# Minibinder mutations against a Kaiserbacteria serine hydrolase

The target is a serine hydrolase FSH domain-containing protein from Candidatus Kaiserbacteria.

Target sequence: MFNMSKPQIIHIHGGDSFETDKQFYEFLKEREYDPYLPEVQKWKNWIKESVVDTYDYIAPQMPNALNADYNAWVIWFEKLFPYLRDNLTLIGYSLGGGFLLRYLSENKLPVTVSNVHLVAPVVDEKDCEGVGDFKINLNTWSGFKTEPVSLHIWQSVDDPLVPTHHSERFIEKYPKAILHRFTDRGHFFQPEFPELLEELQNPK

Starting binder: MYDYPYDDYEASELRAKLKKIRRERRKAEKEGKPVAKETLEEFERLANELEEIYKKMGAPKQVKWAYNALEKYRKKFGL

Co-folded model of the target and the binder:
């Protein structure tokens, strides 16, 4: 029989979301693809292996990540609900950060949420491409329907895809957020993430 | 998708920087303005750096899109 007492991490990966098929086709034409390039492990896999003894790590493969649809991601995400336990940890990367930000603002989860980590999250489409409906309206944002015990935001000044003003504008509305600011991590494509691991293993 | 699983992590960061420069180029084109010489120089520098990474990985074709885009851009603006 499994030990069902291990806390859970749900990791929502990034993606791109386009308003039209034409925008999506142009994105595909600009994107290089070499089928012989080796698959490279990034910090997601490193975190999963680093916490294998202390967390159940769940990273659903969200539908159509290259042209994501918010409502489709909601449907897929909610399939996890029968398996969730209280004191849930959530990690959202980039578009996945925007997904969690919007989802937790508009919906109740069936379990309590302990910690949320948003890594280079988008909040809207300001100075940012490929966001689609994975956004909130900061002018009317009134808080979370599922409020975590703590919310951590990880950003880097040199991020070429998501400007730091995304997280800064959100923090003005939610000053309880804990900001982790770097100067040299780009869009967090790095192979390891020891700072995040430390927070996961020593939650506050 | 901001994370492409079939690419090197350093290459992914360089591709993200090149994507930002291409946005700046498109904006200049919409306004009927030439692209700043500094922007072209930065594009070439990043493309060369990306080429070296893909050469080490045995994938020089991935560099070609950056050079093709720069060549089309130079032709369009008479550089």
């Amino acid at each position: 029989m499994f030990n069902m007492s291990k806390p859970q991490i749900i990791h929502i990966h990034g993606g791109d979301s386009f308003e039209t098929d034409k925008q999506f086709y142009e994105f595909l034409k600009e994107r290089e693809y070499d089928p012989y390039l080796p698959e490279v492990q990034k910090w997601k896999n490193w975190i999963k292996e680093s916490v294998v003894d202390t967390y159940d790590y769940i990273a659903p493969q969200m539908p159509n990540a290259l042209n994501a649809d918010y409502n489709a991601w909601v449907i897929w995400f909610e399939k996890l609900f029968p398996y969730l336990r209280d004191n849930l940890t959530l990690i959202g990367y980039s578009l996945g950060g925007g997904f969690l930000l919007r989802y937790l603002s508009e919906n109740k989860l069936p379990v309590t949420v302990s910690n949320v980590h948003l890594v280079a999250p988008v909040v809207d489409e300001k100075d940012c491409e490929g966001v689609g409906d994975f956004k909130i309206n900061l002018n009317t944002w009134s808080g979370f329907k599922t409020e975590p015990v703590s919310l951590h935001i990880w950003q880097s000044v040199d991020d070429p895809l998501v400007p730091t003003h995304h997280s800064e504008r959100f923090i003005e509305k939610y000053p309880k957020a804990i900001l982790h600011r770097f100067t040299d991590r780009g869009h967090f494509f790095q192979p390891e993430f020891p700072e995040l691991l430390e927070e996961l293993q020593n939650p506050k | 998708m901001y994370d492409y699983p079939y690419d090197d992590y350093e290459a992914s960061e360089l591709r993200a920087k090149l994507k930002k420069i291409r946005r700046e180029r498109r904006k200049a084109e919409k306004e009927g303005k030439p692209v700043a010489k500094e922007t072209l120089e930065e594009f070439e520098r990043l493309a060369n750096e990306l080429e070296e990474i893909y050469k080490k990985m045995g994938a020089p074709k991935q560099v070609k899109w950056a050079y093709n885009a720069l060549e089309k851009y130079r032709k369009k603006f008479g550089l």

All structures and outcomes here are computed predictions, not laboratory measurements.

## 1. R23K

R23K swaps one positive side chain for another in the binder's first helix. The starting design has no reliable placement on the target, so Arg23 has no assignable contacts.

The design ranks lower than the start. Its placement is also uncertain, leaving no contacts to explain the drop.

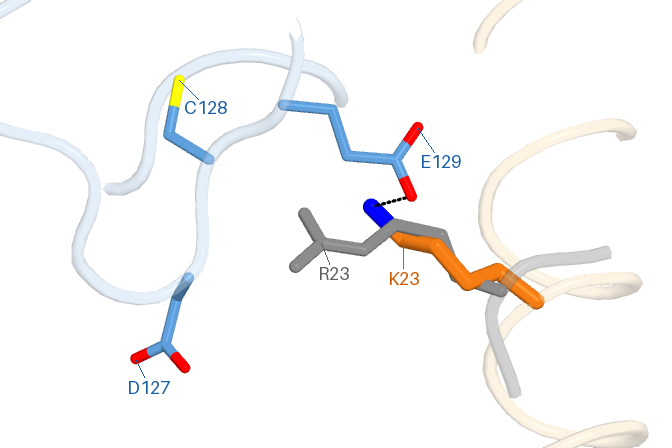
R23K near target Asp127, Cys128 and Glu129, with the old side chain gray, the new one orange and target residues blue. In every panel, a dashed line is a polar contact in that particular model; the description keeps to bonds found in a majority of the models.

## 2. D3E and E13P

D3E lengthens an acid in the binder's N-terminal loop, and E13P puts proline in the first helix. Neither original residue has a known partner.

The calculation disfavors the pair relative to the start. The binding mode remains unresolved. Proline may disrupt the helix, but its effect cannot be separated from that of D3E.

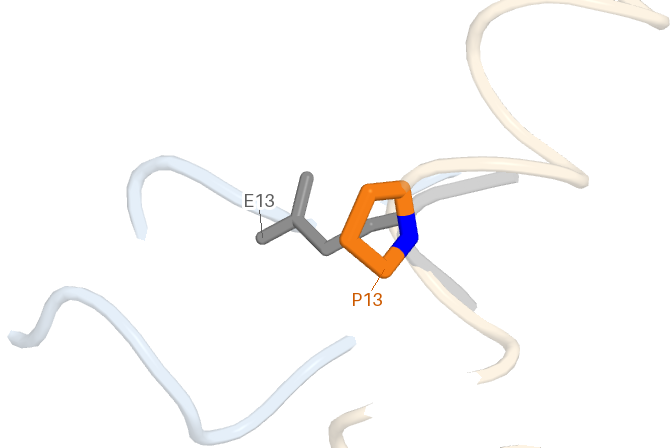
E13P, with the old binder overlaid on the new pose and no target residue near enough to draw.

## 3. R23F and A59K

R23F makes a first-helix position aromatic, while A59K adds positive charge to a later loop. Arg23 and Ala59 have no dependable contacts in the starting design.

This design ranks higher and becomes the best design so far. It adopts a credible pose, with Phe23 against target Asp127 and Glu129, and Lys59 in a salt bridge with target Asp34. Either contact could help settle the binder, and both mutations carry forward.

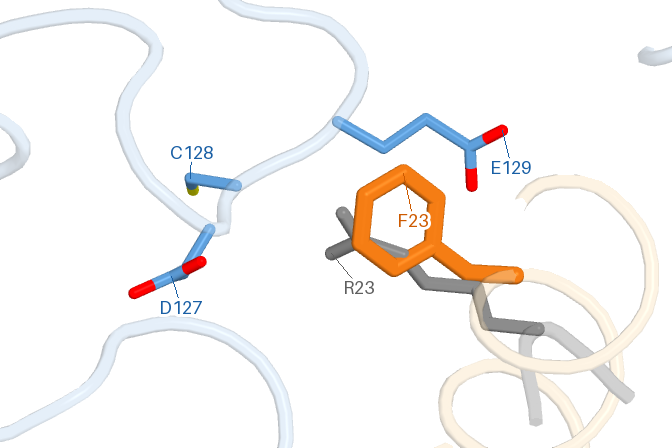
R23F beside target Asp127, Cys128 and Glu129.

## 4. E13M and F23R

E13M replaces a glutamate that touches target Gly186 and Phe189 and hydrogen-bonds to the backbone of His187 and Phe189. F23R removes the ring lying against target Asp127 and Glu129.

The predicted effect is strongly negative, and the model can no longer place the binder reliably. Arginine might seem suited to those acids, but the site may prefer a flat ring. This pair alone cannot show which mutation is responsible.

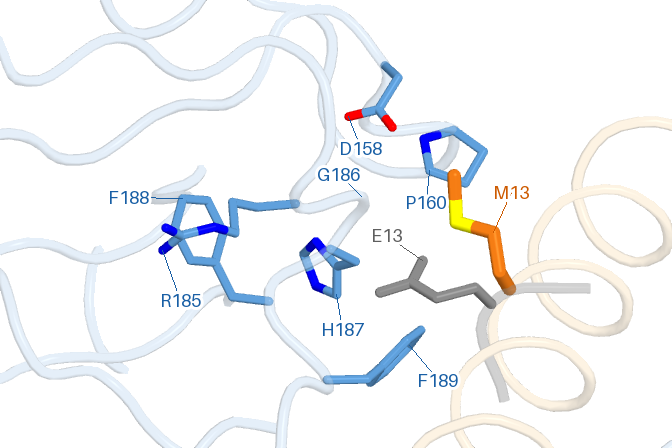
E13M among target residues including Pro160, Gly186, His187 and Phe189.

## 5. R26Y

R26Y changes a first-helix arginine that forms salt bridges with target Glu30 and Glu129.

The design is expected to be a weaker binder than the best design so far. No clear pose remains, probably because neutral tyrosine cannot supply the charge that complements these acids.

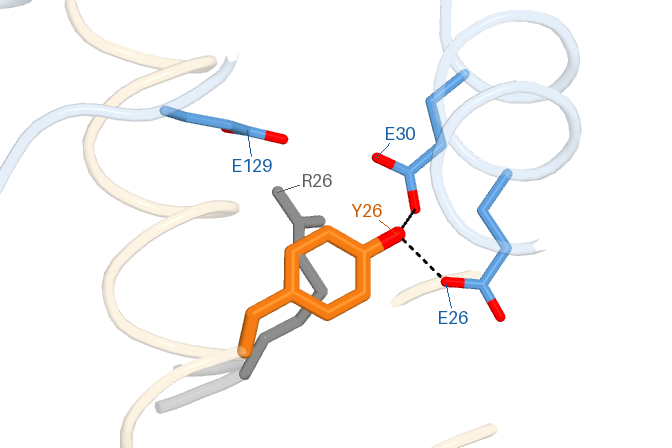
R26Y near target Glu26, Glu30 and Glu129.

## 6. M1A and A16V

M1A shortens the binder's first residue, which touches target Val122, Cys128, Leu161, Val162 and His187 and hydrogen-bonds through its backbone to Gly15 and Asp16. A16V enlarges a first-helix alanine resting against target Leu161.

By the model, this design is much less likely to bind, and its position becomes uncertain. Lost methionine packing or crowding by valine could each contribute.

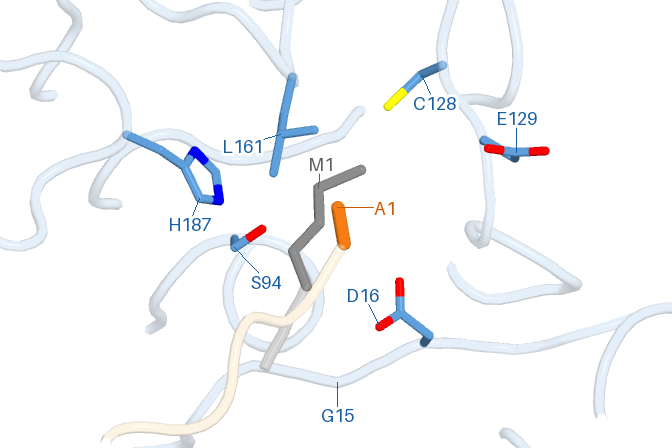
M1A with target Gly15, Asp16, Leu161, His187 and their neighbors.

## 7. P5L and A16I

P5L replaces an N-terminal loop proline that contacts target Phe189. A16I puts a branched side chain where alanine meets target Leu161.

The pair ranks far below the best design so far, with no trustworthy pose. Together with design 6, this suggests that position 16 has little room, or that branching near the backbone unsettles the helix. Both designs contain another mutation, however, and losing proline could loosen the loop.

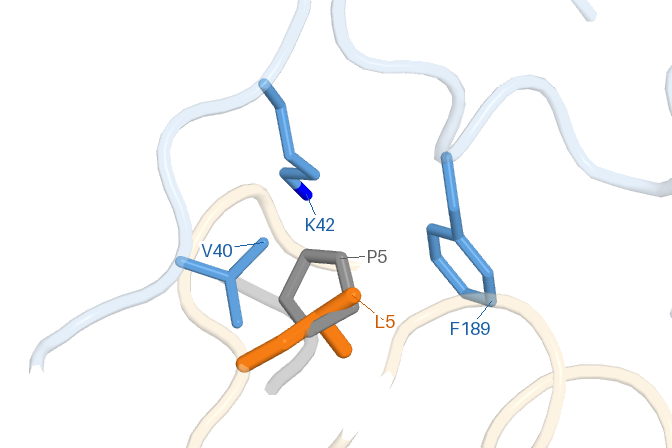
P5L near target Val40, Lys42 and Phe189.

## 8. R26K

R26K keeps the positive charge at the position where arginine pairs with target Glu30 and Glu129.

The predicted effect is about neutral, and the mutation is not kept. Lys26 only grazes those acids, while binder Ala16 gains contact with target Pro160. Given the tyrosine result, charge may matter more here than exact salt-bridge geometry.

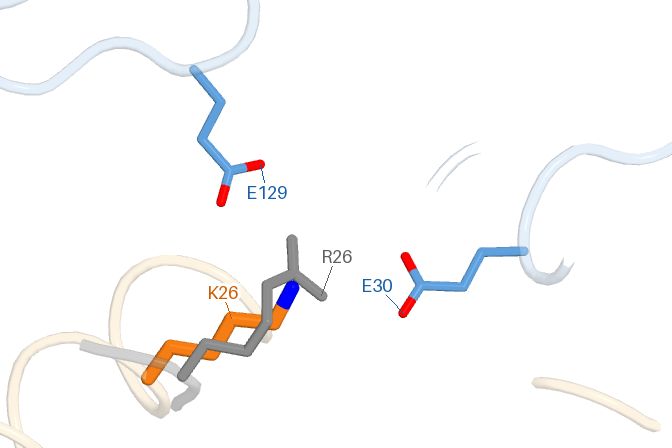
R26K opposite target Glu30 and Glu129.

## 9. M1E

M1E substitutes an acid for the methionine nestled among target Val122, Cys128, Leu161, Val162 and His187, its backbone bonded to Gly15 and Asp16.

The design ranks about level with the best design so far and is not adopted. Glu1 finds no lasting partner. Binder Lys59 gains contact with target Leu37, while binder Arg22 and Trp65 lose their bonds to target Glu30 and Glu32, respectively. The contacts do not explain this tolerance, but Met1 appears less essential than its many neighbors imply.

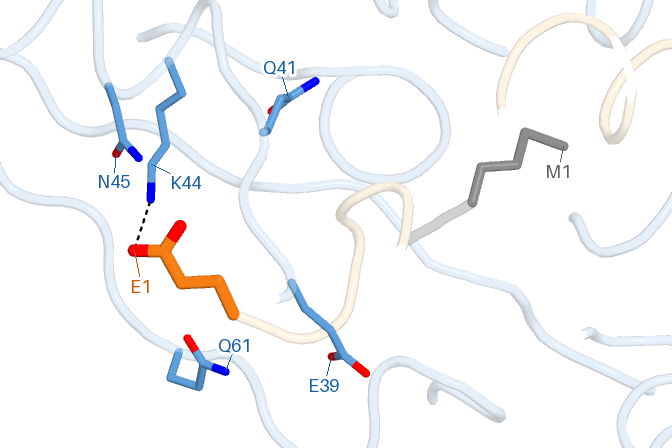
M1E, with the old binder overlaid on the new pose, near target Glu39, Gln41, Lys44, Asn45 and Gln61.

## 10. E13M

E13M, on its own, replaces the glutamate that contacts target Gly186 and Phe189 and hydrogen-bonds to the backbone of His187 and Phe189.

The calculation favors it, making this the best design so far. Met13 gives up the hydrogen bonds but lies against target Pro160, Gly186 and Phe189, a largely nonpolar patch that probably suits it better. Binder Tyr4 and Pro5 gain contacts with target Glu32 and Glu39, respectively, while binder Tyr9 leaves target Pro191 and binder Tyr54 loses its bond to Glu32.

Design 4 differs from this one only by having Arg23, which points to the loss of Phe23 as the cause of its drop.

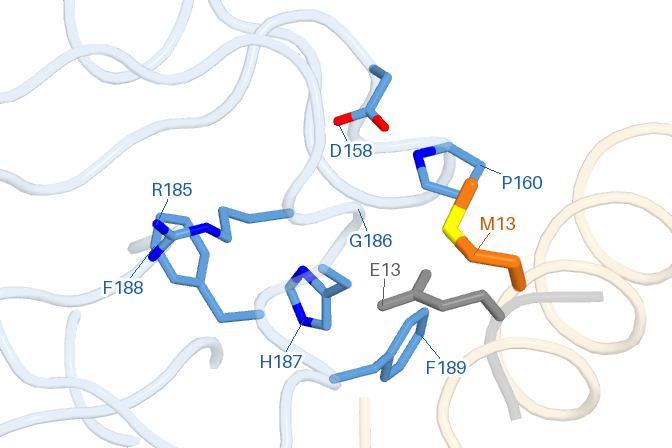
E13M with target Pro160, Gly186, Phe189 and surrounding residues.

## 11. Y9I and K64N

Y9I removes a first-helix tyrosine that hydrogen-bonds to the backbone of target Asp184 and touches Arg185, Phe189 and Gln190. K64N changes a third-helix lysine with no persistent target contact.

A much weaker binder is expected. Ile9 retains only Phe189, and Asn64 stays off the interface. Binder Tyr2 loses its bond to target Asp16, and binder Tyr6 leaves Pro38 and Glu39, although binder Tyr4 gains a backbone bond to target Lys42. Losing the reach and hydroxyl of Tyr9 is the likelier cause, but it is not isolated.

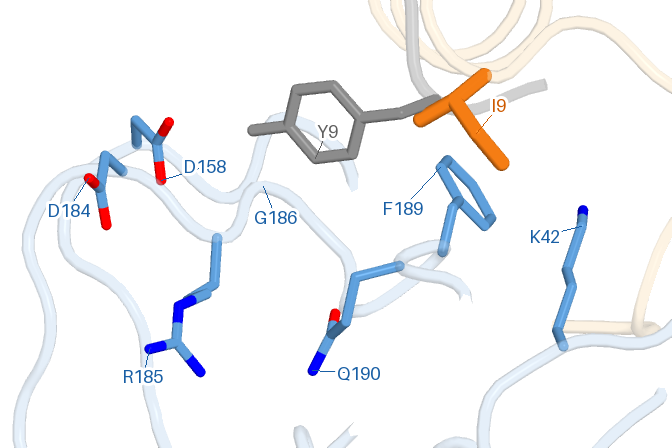
Y9I near target residues including Asp184, Arg185, Phe189 and Gln190.

## 12. Y4N

Y4N shrinks a loop tyrosine that lies along target Arg31 and Glu32 and hydrogen-bonds to the Glu32 backbone.

The design ranks much lower than the best design so far. Asn4 keeps the hydrogen bond and the Arg31 contact but no longer packs against Glu32, which binder Arg15 now touches. Binder Tyr6 loses target Leu37 and Pro38, and binder Asp7 loses its bond to target Lys42. The ring probably braces the loop in a way that the hydrogen bond alone cannot.

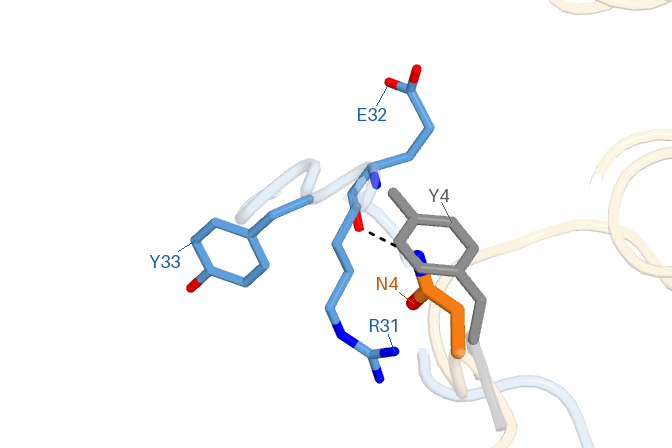
Y4N beside target Arg31, Glu32 and Tyr33.

## 13. Y2Q and P5I

Y2Q replaces a loop tyrosine that touches target Gly14, Gly15, Ala65 and Leu66, with backbone hydrogen bonds to Gly15 and Asp16. P5I replaces the proline that now meets target Glu39 and bonds to the Val40 backbone.

The calculation strongly disfavors the pair, and no dependable pose emerges. As in design 7, losing proline may release the loop's shape, though Y2Q could also contribute.

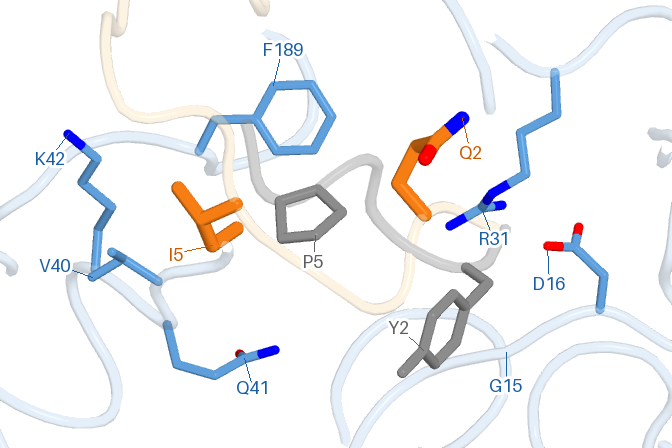
Y2Q and P5I near target Gly15, Asp16, Arg31, Val40 and their neighbors.

## 14. M1H and D3E

M1H changes the methionine that now touches target Leu161 and bonds to the Gly15 backbone. D3E lengthens an aspartate that forms a salt bridge with target Lys42 and a backbone hydrogen bond to Arg31.

The predicted effect is large and negative. His1 keeps the methionine's contacts and adds target Ser94 and His187. Glu3 trades its polar partners for target Phe189. Binder Tyr4 leaves target Arg31 and Glu32, although binder Gln62 reaches Glu32. The longer acid may pull the loop out of position, but histidine's share is unknown.

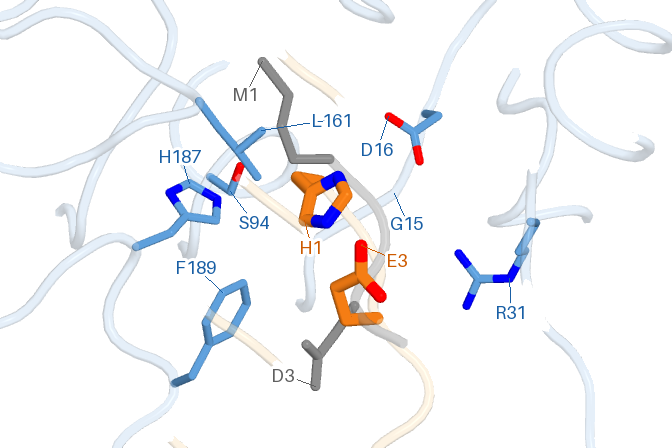
M1H and D3E with target residues including Arg31, Ser94, His187 and Phe189.

## 15. Y2E and R25L

Y2E puts an acid in place of the tyrosine that contacts target Gly14, Gly15, Ala65 and Leu66 and bonds through its backbone to Gly15 and Asp16. R25L changes a first-helix arginine with no regular target partner.

This design is much more likely to bind, by the model, and both mutations are kept. Glu2 retains the Asp16 bond, touches target Phe27 and forms a salt bridge with target Arg31. Leu25 stays clear of the target. Binder Arg15 and Trp65 lose contacts with target Glu32. The new charge pair is a plausible reason for the gain, though an indirect effect of Leu25 cannot be excluded.

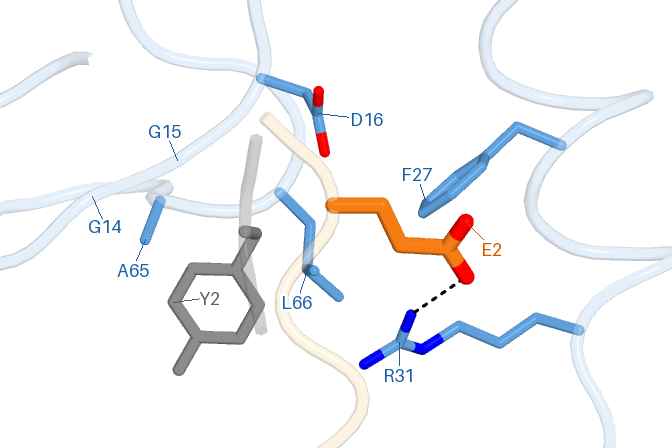
Y2E near target residues including Gly15, Asp16, Phe27 and Arg31.

## What the predictions favor

The best design overall is design 15, carrying Y2E, E13M, R23F, R25L and A59K. It ranks far above the start and has a confidently modelled interface.

Final binder: MEDYPYDDYEASMLRAKLKKIRFELRKAEKEGKPVAKETLEEFERLANELEEIYKKMGKPKQVKWAYNALEKYRKKFGL

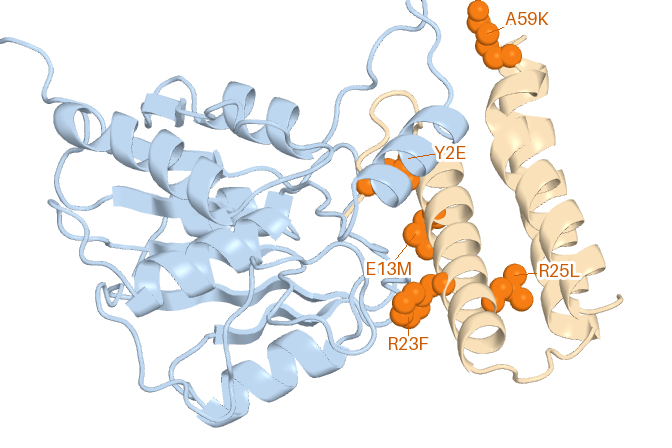
The final complex, with the target pale blue, the binder pale orange and side chains that differ from the start as orange spheres.

The predictions favor an interface carried by the binder's N-terminal loop and first helix. The clearest preferences are a tyrosine ring at position 4 along target Arg31 and Glu32, nonpolar methionine at 13 against target Pro160 and Phe189, phenylalanine at 23 over target Asp127 and Glu129, and positive charge at 26 near Glu129.

Paired mutations give more tentative support to an acid at position 2 for target Arg31, short Asp3, rigid Pro5, Tyr9 reaching the target's Asp184 backbone, small Ala16 beside target Leu161, and Lys59 for target Asp34.

The calculations argue against asparagine at binder position 4, arginine or lysine at 23, and tyrosine at 26. Less certainly, they discourage proline in the first helix, valine or isoleucine at 16, and replacing Asp3, Pro5 or Tyr9.